User: The target is a ubiquitin-like domain-containing protein from Stramenopiles.

Target sequence: MADDIPNDASNGEDKKKSEAITIRVKDQSGEETFFKVKPNTKMEKIFSAYAQRKGVPVSALRFLLDGTRISGDQTPKMLELEDQDQIDCALEQVGGNAI

Starting nanobody, numbered sequentially along the chain: QVQLVETGGGLVQPGGSLRLSCTASGFSVSSYAMHWVRQAPGKGLEWLSSILPGDGLESYADSVKGRFTISRDNAKNTLYLQMNSLQPDDTAVYFCARGKGMGPIEGYDYWGQGTQVTVSS

Folding the sequences together gives this model.
């Protein structure tokens, strides 16, 4: 295994140590929660932990990366997340907002 | 019988550090979501940090990110909160809590007695 550690400029040689990154989840009020995650952690784990912290079911929330909805089956590696990247969290839009 | 006992609080000067411990009995700390929360004088509870079972996913509130670190030692069945760069606004009673795996505050089923941290020059 080529386990070189350049100054993190490399990508193809980046046989990664299981290096955790910190991601930010920001709600519509601007409040941020920080998660220390490994690149292969399923995002559903973060979403569930976040929903538990907010006291709501995870189905009440949607999570966006750069305005695009992301799913729990994805990982930070698949989403190409870097340290300190932000995920936006918003209420799931349902048919109840007319009442 | 489930029990959580916090220790390690005290008086510290601004910029100082403390490590809080929470010793659990009646269950394994690695099997539950474990949390640190605090209550400043005259204020409500403020969630600070959590560590999930299994892989140990850590999460932090903005107010403590970068200064506090949650960890656990499974052999000692103990949860820790390392607190660095303490400021007067960190003065509070600090509690550890066991999560039911549901929401944050209403989802805690057991709490410790709390340990006082006072940051003052």

Expert: All structures and binding outcomes here are computational predictions, and none has been measured.

User: True or false: the binder's V29I variant would outperform the starting design.

Expert: False, the two are predicted to roughly tie. The mutation adds one carbon to a hydrophobic side chain in CDR1. Neither version can be placed reliably on the target, so there are no contacts to compare. The starting design remains the running best.

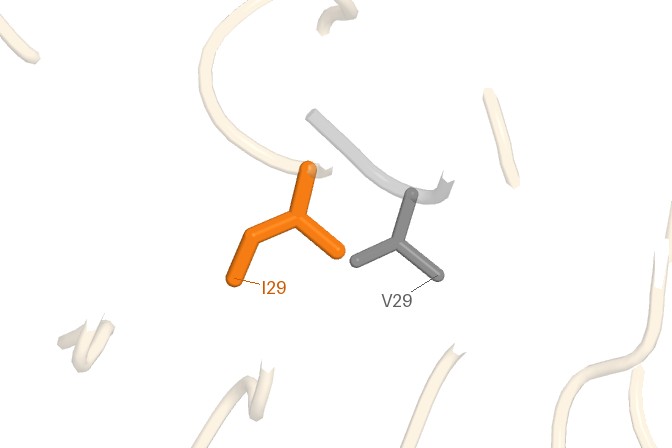
Binder mutation V29I, with the old side chain gray and the new one orange; target residues, blue in close-ups, are too distant to appear here. Throughout, dashed lines are the polar contacts of just the one model drawn; a bond that most other predictions lack is treated as absent in the text.

User: Would you expect D55A/G101R/M102Y to loosen the binder's hold on the target?

Expert: Yes, the predicted hold loosens. CDR2 loses a negative charge, while CDR3 gains a positive charge and an aromatic ring. The binding geometry is uncertain both before and after, and no single mutation can take the blame.

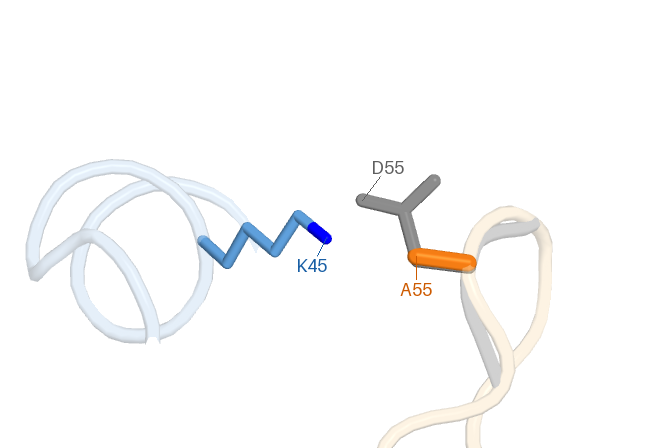
Binder mutation D55A with target K45, the old binder superimposed on the new pose.

User: Is G103F likely to be harmful to binding?

Expert: Yes, it is predicted to be harmful. A flexible CDR3 glycine becomes a bulky aromatic residue. That may restrict the shapes the loop can take, but neither design has a dependable pose to check the idea against.

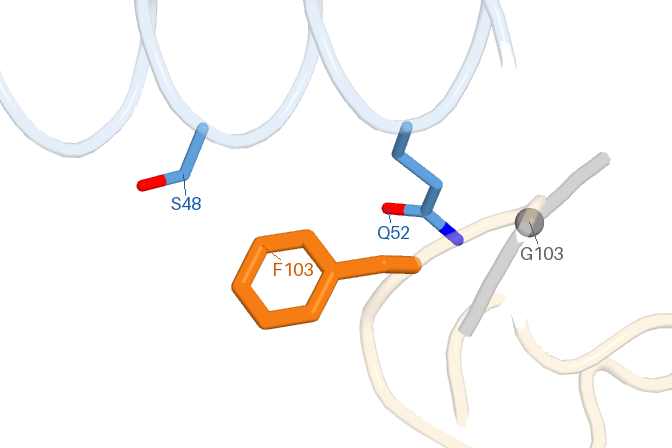
Binder mutation G103F with target S48 and Q52, the old binder superimposed on the new pose.

User: Classify the effect of Y32F/G101E/M102N on affinity: enhancing, neutral, or detrimental?

Expert: Enhancing, by prediction, and this variant becomes the running best. CDR1 loses a hydroxyl at position 32, while CDR3 gains an acid at 101 and trades methionine for a small amide at 102. The binder now has a credible pose, yet none of the new residues touches the target consistently. Their contacts do not explain the gain, and the credit belongs to the set.

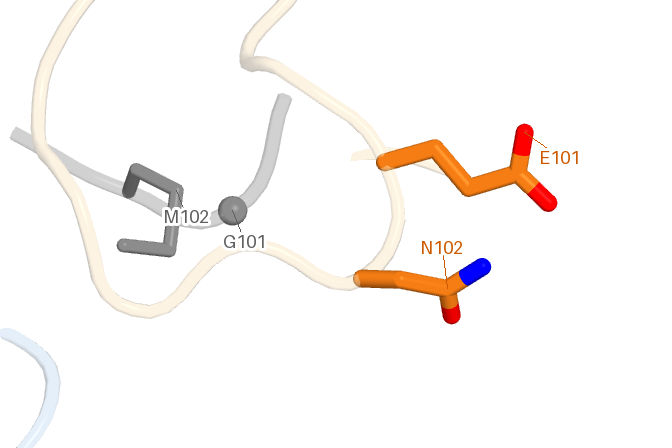
Binder mutations G101E/M102N, the old binder superimposed on the new pose, with no target residue near enough to draw.

User: True or false: adding E58G would give a variant that outperforms this running best.

Expert: False, it is predicted to underperform badly. In CDR2, E58 lies against target K36, and their backbones share a hydrogen bond. With glycine, the binder has no reliable placement. Glycine could still make that bond, so the loss probably reflects missing side-chain packing or a floppier backbone.

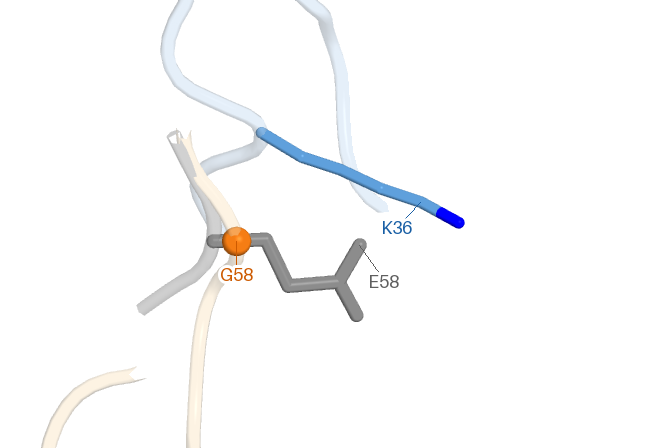
Binder mutation E58G with target K36, the variant superimposed on the earlier pose.

User: Would you expect L57W to loosen the hold?

Expert: Yes, the modelled hold loosens greatly. L57 in CDR2 nestles between the target's strand residues F35 and V37 and its helix residues K45 and I46. With tryptophan, the pose becomes uncertain. Both side chains are hydrophobic, which suggests that the double ring is too large for this spot.

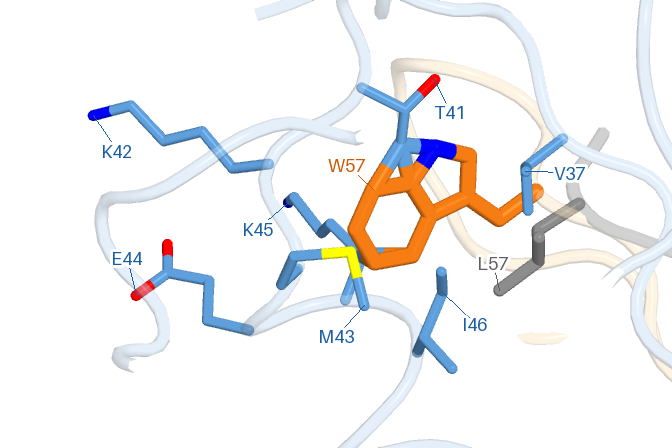
Binder mutation L57W with target V37, T41, K42, M43, E44, K45 and I46.

User: Is P104I likely to harm binding?

Expert: Yes, weaker binding is predicted. P104 in CDR3 only grazes target Q52, yet the isoleucine variant has no clear binding geometry. So faint a contact explains little, though a branched hydrophobic residue may suit this part of the loop poorly.

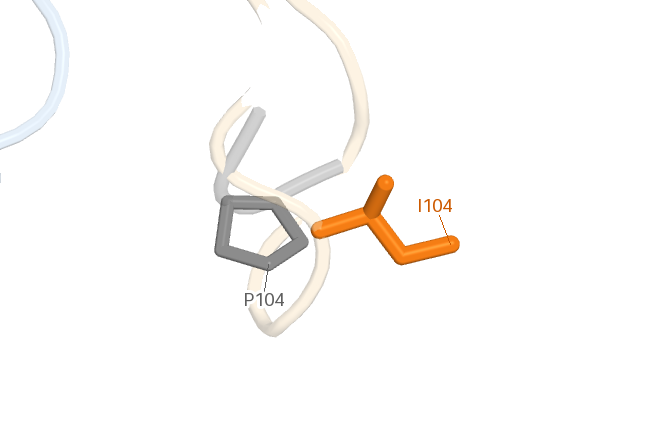
Binder mutation P104I, with no target residue close enough to show.

User: How would you classify P104Q/E106T/Y108W: enhancing, neutral, or detrimental?

Expert: Detrimental to predicted affinity. Before these CDR3 mutations, binder P104 brushes target Q52, binder E106 rests against it, and binder Y108 has no stable contact. Afterward, the binder cannot be placed with confidence. Losing the E106 packing could contribute, but its effect cannot be separated from the other two.

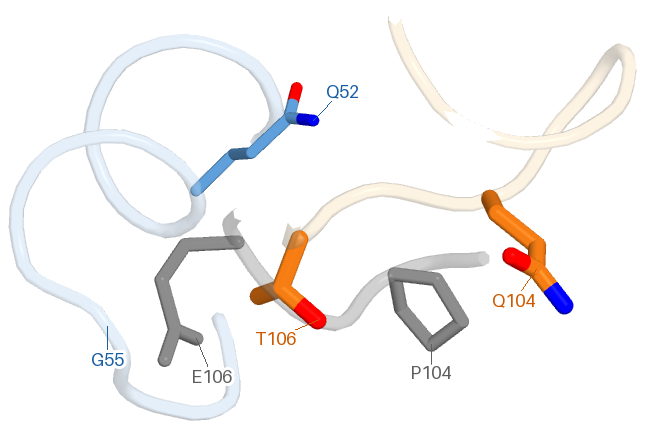
Binder mutations P104Q/E106T with target Q52 and G55.

User: True or false: the D55Q variant would bind better than the running best.

Expert: False, it is expected to bind far worse. D55 in CDR2 forms a salt bridge with target K45. Glutamine is polar but uncharged, and the variant has no trustworthy pose. The charge pair therefore seems to help anchor CDR2 against the target's helix.

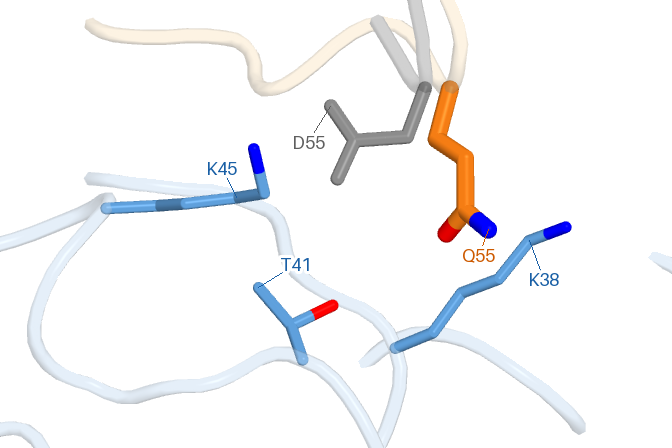
Binder mutation D55Q with target K38, T41 and K45.

User: Would S59T loosen the binder's grip?

Expert: Yes, the computed grip is much looser. S59 in CDR2 sits against target F35, and with threonine the pose is no longer well defined. Threonine keeps the hydroxyl and adds only a methyl group, so there may be very little room beside that ring.

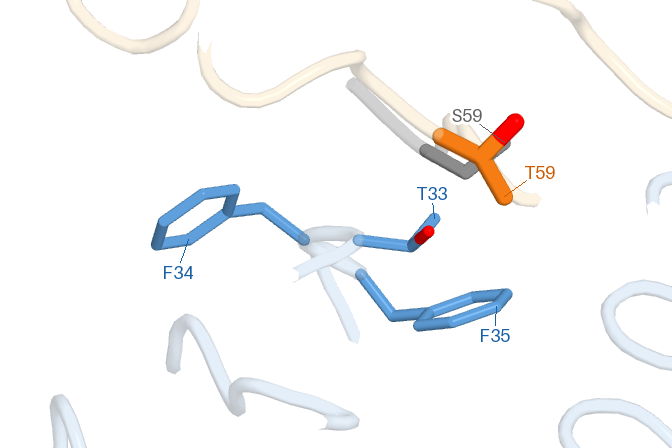
Binder mutation S59T with target T33, F34 and F35.

User: Is G99S likely to be harmful?

Expert: No, it is predicted to be beneficial, and it joins the running best. Neither glycine nor serine at this CDR3 position keeps a contact with the target, but binder I105 now packs against target G55. The benefit looks indirect, perhaps because serine limits the loop's flexibility while adding little bulk.

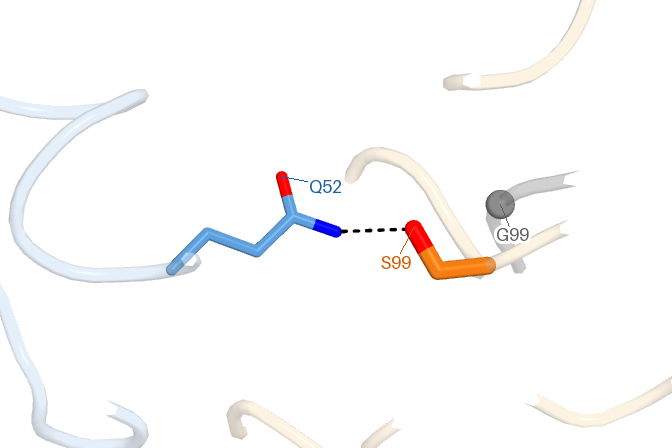
Binder mutation G99S with target Q52.

User: Is the effect of E58A on affinity enhancing, neutral, or detrimental?

Expert: Strongly detrimental in the prediction. Binder E58 still has its backbone hydrogen bond and packing with target K36, whereas the alanine variant finds no convincing pose. Alanine is less flexible than glycine and also fares badly, which points to the glutamate side chain itself. Its length, and possibly its negative charge near the lysine, appear to matter.

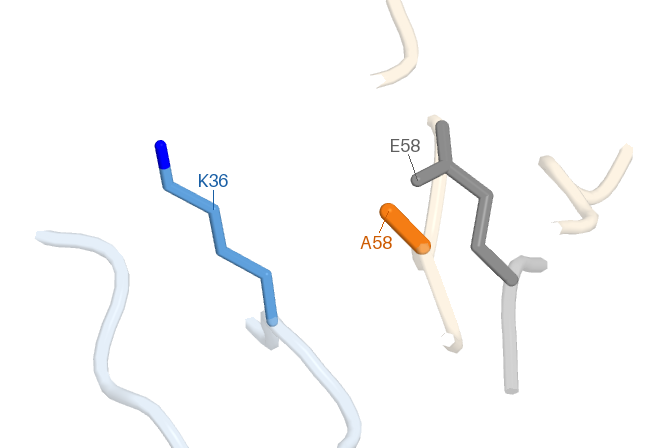
Binder mutation E58A with target K36.

User: True or false: with G99S in place, L57W would outperform the running best.

Expert: False, its predicted binding again falls far short. Binder L57 here contacts target F35, K45 and I46, and tryptophan once more leaves the placement unresolved. The change in CDR3 apparently does nothing to make room for a larger residue in CDR2.

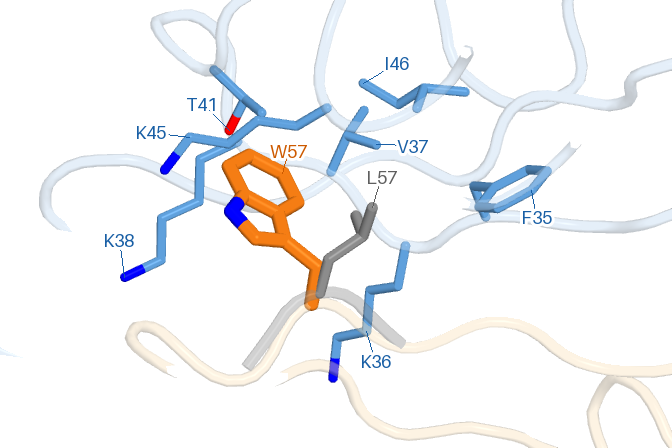
Binder mutation L57W with target residues including F35, V37, K45 and I46, the variant superimposed on the earlier pose.

User: Would you expect S99H to loosen the hold?

Expert: Yes, the predicted hold loosens. Binder S99 has no lasting target contact, while histidine hydrogen-bonds to target Q52 and packs against it. Binder D55 also gains packing with target K45. These added contacts do not explain the decline. One possibility is that a small residue supports the shape of CDR3 while a ring strains it.

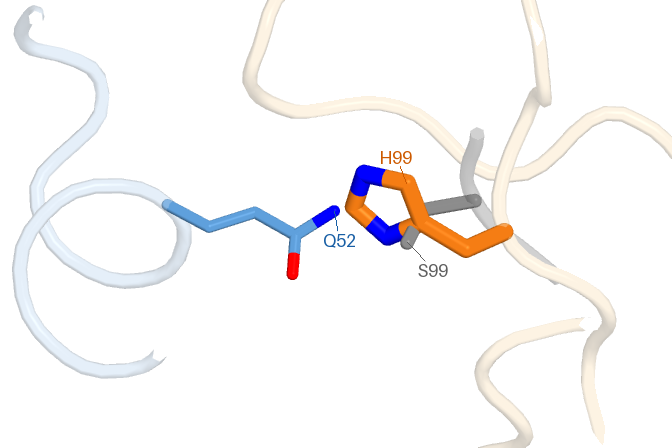
Binder mutation S99H with target Q52.

User: Is K100L likely to hurt binding?

Expert: No, a large benefit is predicted, and the variant becomes the running best. Position 100 in CDR3 makes no persistent target contact as either lysine or leucine, but its neighbours change. Binder N102 gains a hydrogen bond to the backbone of target A49, and the backbone of binder G103 gains one to target R53. Binder I105 loses its packing with target G55. Leucine plausibly helps the loop settle against the target's helix.

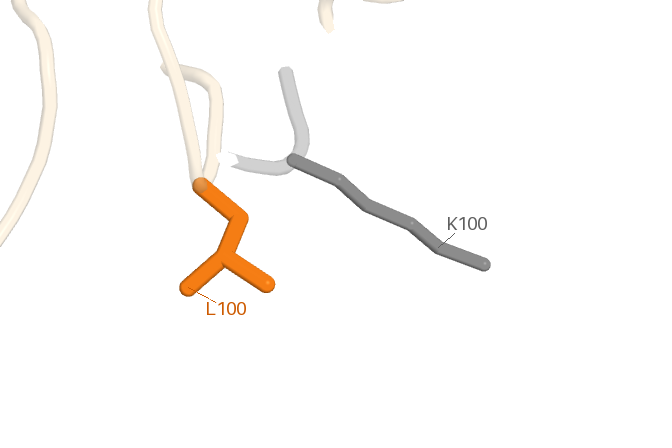
Binder mutation K100L, with no target residue within drawing range.

User: Classify S28I: enhancing, neutral, or detrimental?

Expert: Neutral, with about the same computed affinity, so it is not carried forward. Neither the small polar serine nor the hydrophobic isoleucine steadily engages the target from this CDR1 position, which fits the lack of effect.

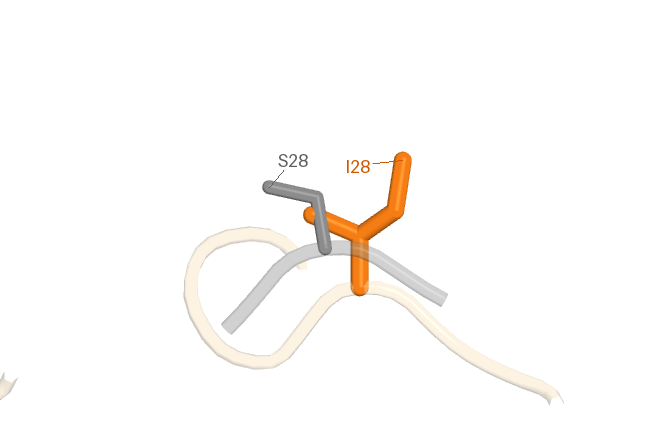
Binder mutation S28I, with no target residue near enough to appear.

User: True or false: L57K/E58W/I105Q would outperform the running best.

Expert: False, it is predicted to do far worse. Binder L57 packs against target F35 and K45, binder E58 pairs with target K36, and binder I105 in CDR3 just reaches target R53. The variant has no reliable pose. A positive charge near target K45 and a bulky ring near target K36 are both plausible problems, although this variant isolates neither.

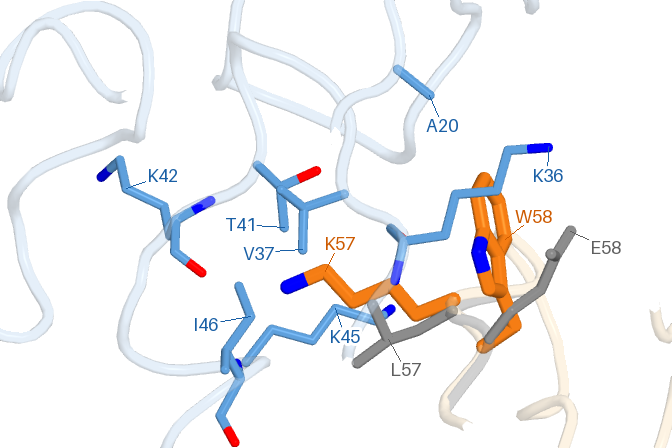
Binder mutations L57K/E58W with target residues including K36, V37, K45 and I46, the variant superimposed on the earlier pose.

User: Would you expect P104K to loosen the hold?

Expert: No, the modelled hold tightens, and P104K enters the running best. Proline only skims target Q52, R53 and G55, whereas lysine packs against target K54 and G55, where the helix gives way to a loop. Since K54 is also positive, attraction between the two charges cannot be the reason. Lysine's long, flexible chain probably reaches a surface that proline and isoleucine cannot, though P104I belongs to an earlier version of CDR3.

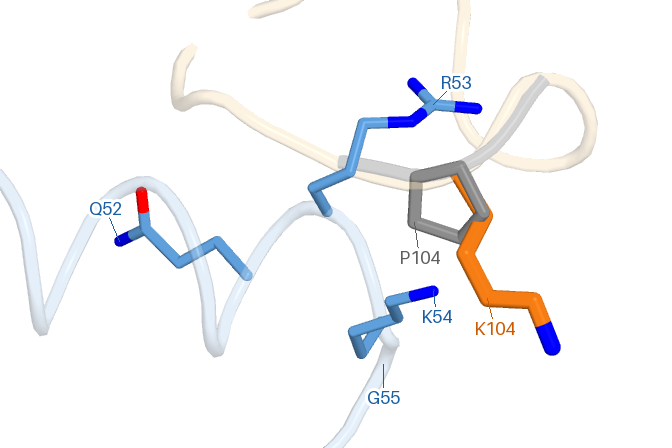
Binder mutation P104K with target Q52, R53, K54 and G55.

User: Is E101S likely to be harmful to binding?

Expert: Yes, it is predicted to be harmful, so the glutamate stays. Although E101 in CDR3 has no consistent contact when first introduced, it hydrogen-bonds to target Q52 in the running best. Serine keeps no such contact, presumably because it is too short to span the gap.

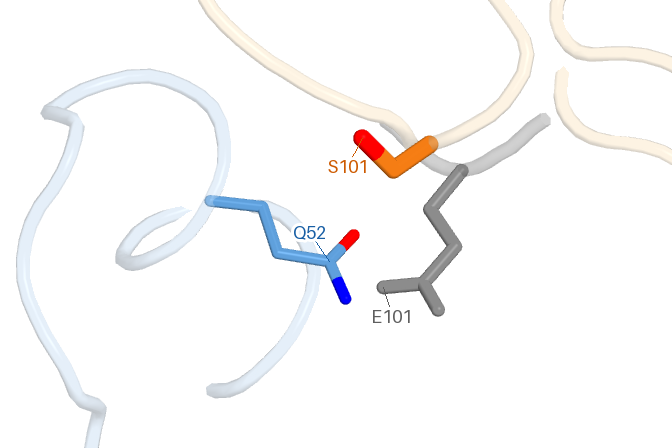
Binder mutation E101S with target Q52.

User: Which design is best overall, and what does this target want from a binder?

Expert: The best carries Y32F/G99S/K100L/G101E/M102N/P104K. It is predicted to bind far better than the starting design, and its interface is modelled with confidence.

Final sequence: QVQLVETGGGLVQPGGSLRLSCTASGFSVSSFAMHWVRQAPGKGLEWLSSILPGDGLESYADSVKGRFTISRDNAKNTLYLQMNSLQPDDTAVYFCARSLENGKIEGYDYWGQGTQVTVSS

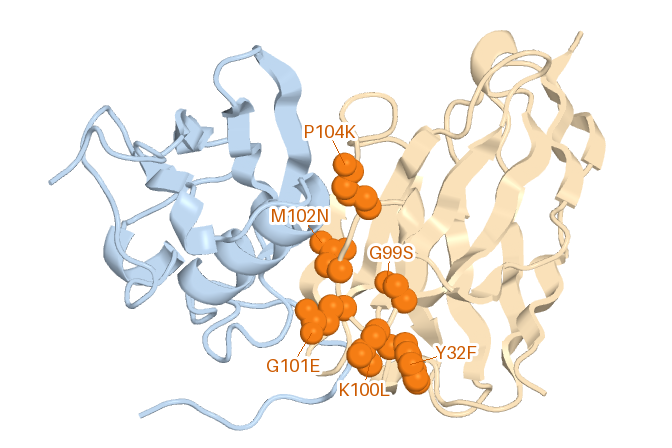
The whole final complex, with the target pale blue, the binder pale orange and the side chains that differ from the start as orange spheres.

The predictions favor keeping CDR2 closely fitted to the target's strand and helix. That means an acid at binder position 55 for target K45, a medium-sized hydrophobic leucine at 57 for target F35, K45 and I46, glutamate at 58 alongside target K36, and a small serine at 59 against target F35.

The framework extends this modelled surface, although no variant tests it. Binder Y60 shares a backbone hydrogen bond with target F34, binder D62 and K65 pack against that same residue, and binder W47 lies against target T33 and R53. Binder D62 also sits near the like charge of target E32, a possible liability.

In CDR3, the predictions favor polar contacts along the target's helix. Binder E101 reaches target Q52, binder N102 bonds to target A49 and Q52, and binder Y108 and the G103 backbone bond to target R53. A long lysine at 104 adds packing with target K54 and G55. Serine at 99 and leucine at 100 seem to support the loop without steadily touching the target themselves.

The predictions argue against removing the charge at binder position 55, enlarging 57 or 59, shortening the glutamates at 58 or 101, and placing histidine at 99, phenylalanine at 103 or isoleucine at 104. Overall, they favor preserving the CDR2 contacts while refining how CDR3 meets the helix.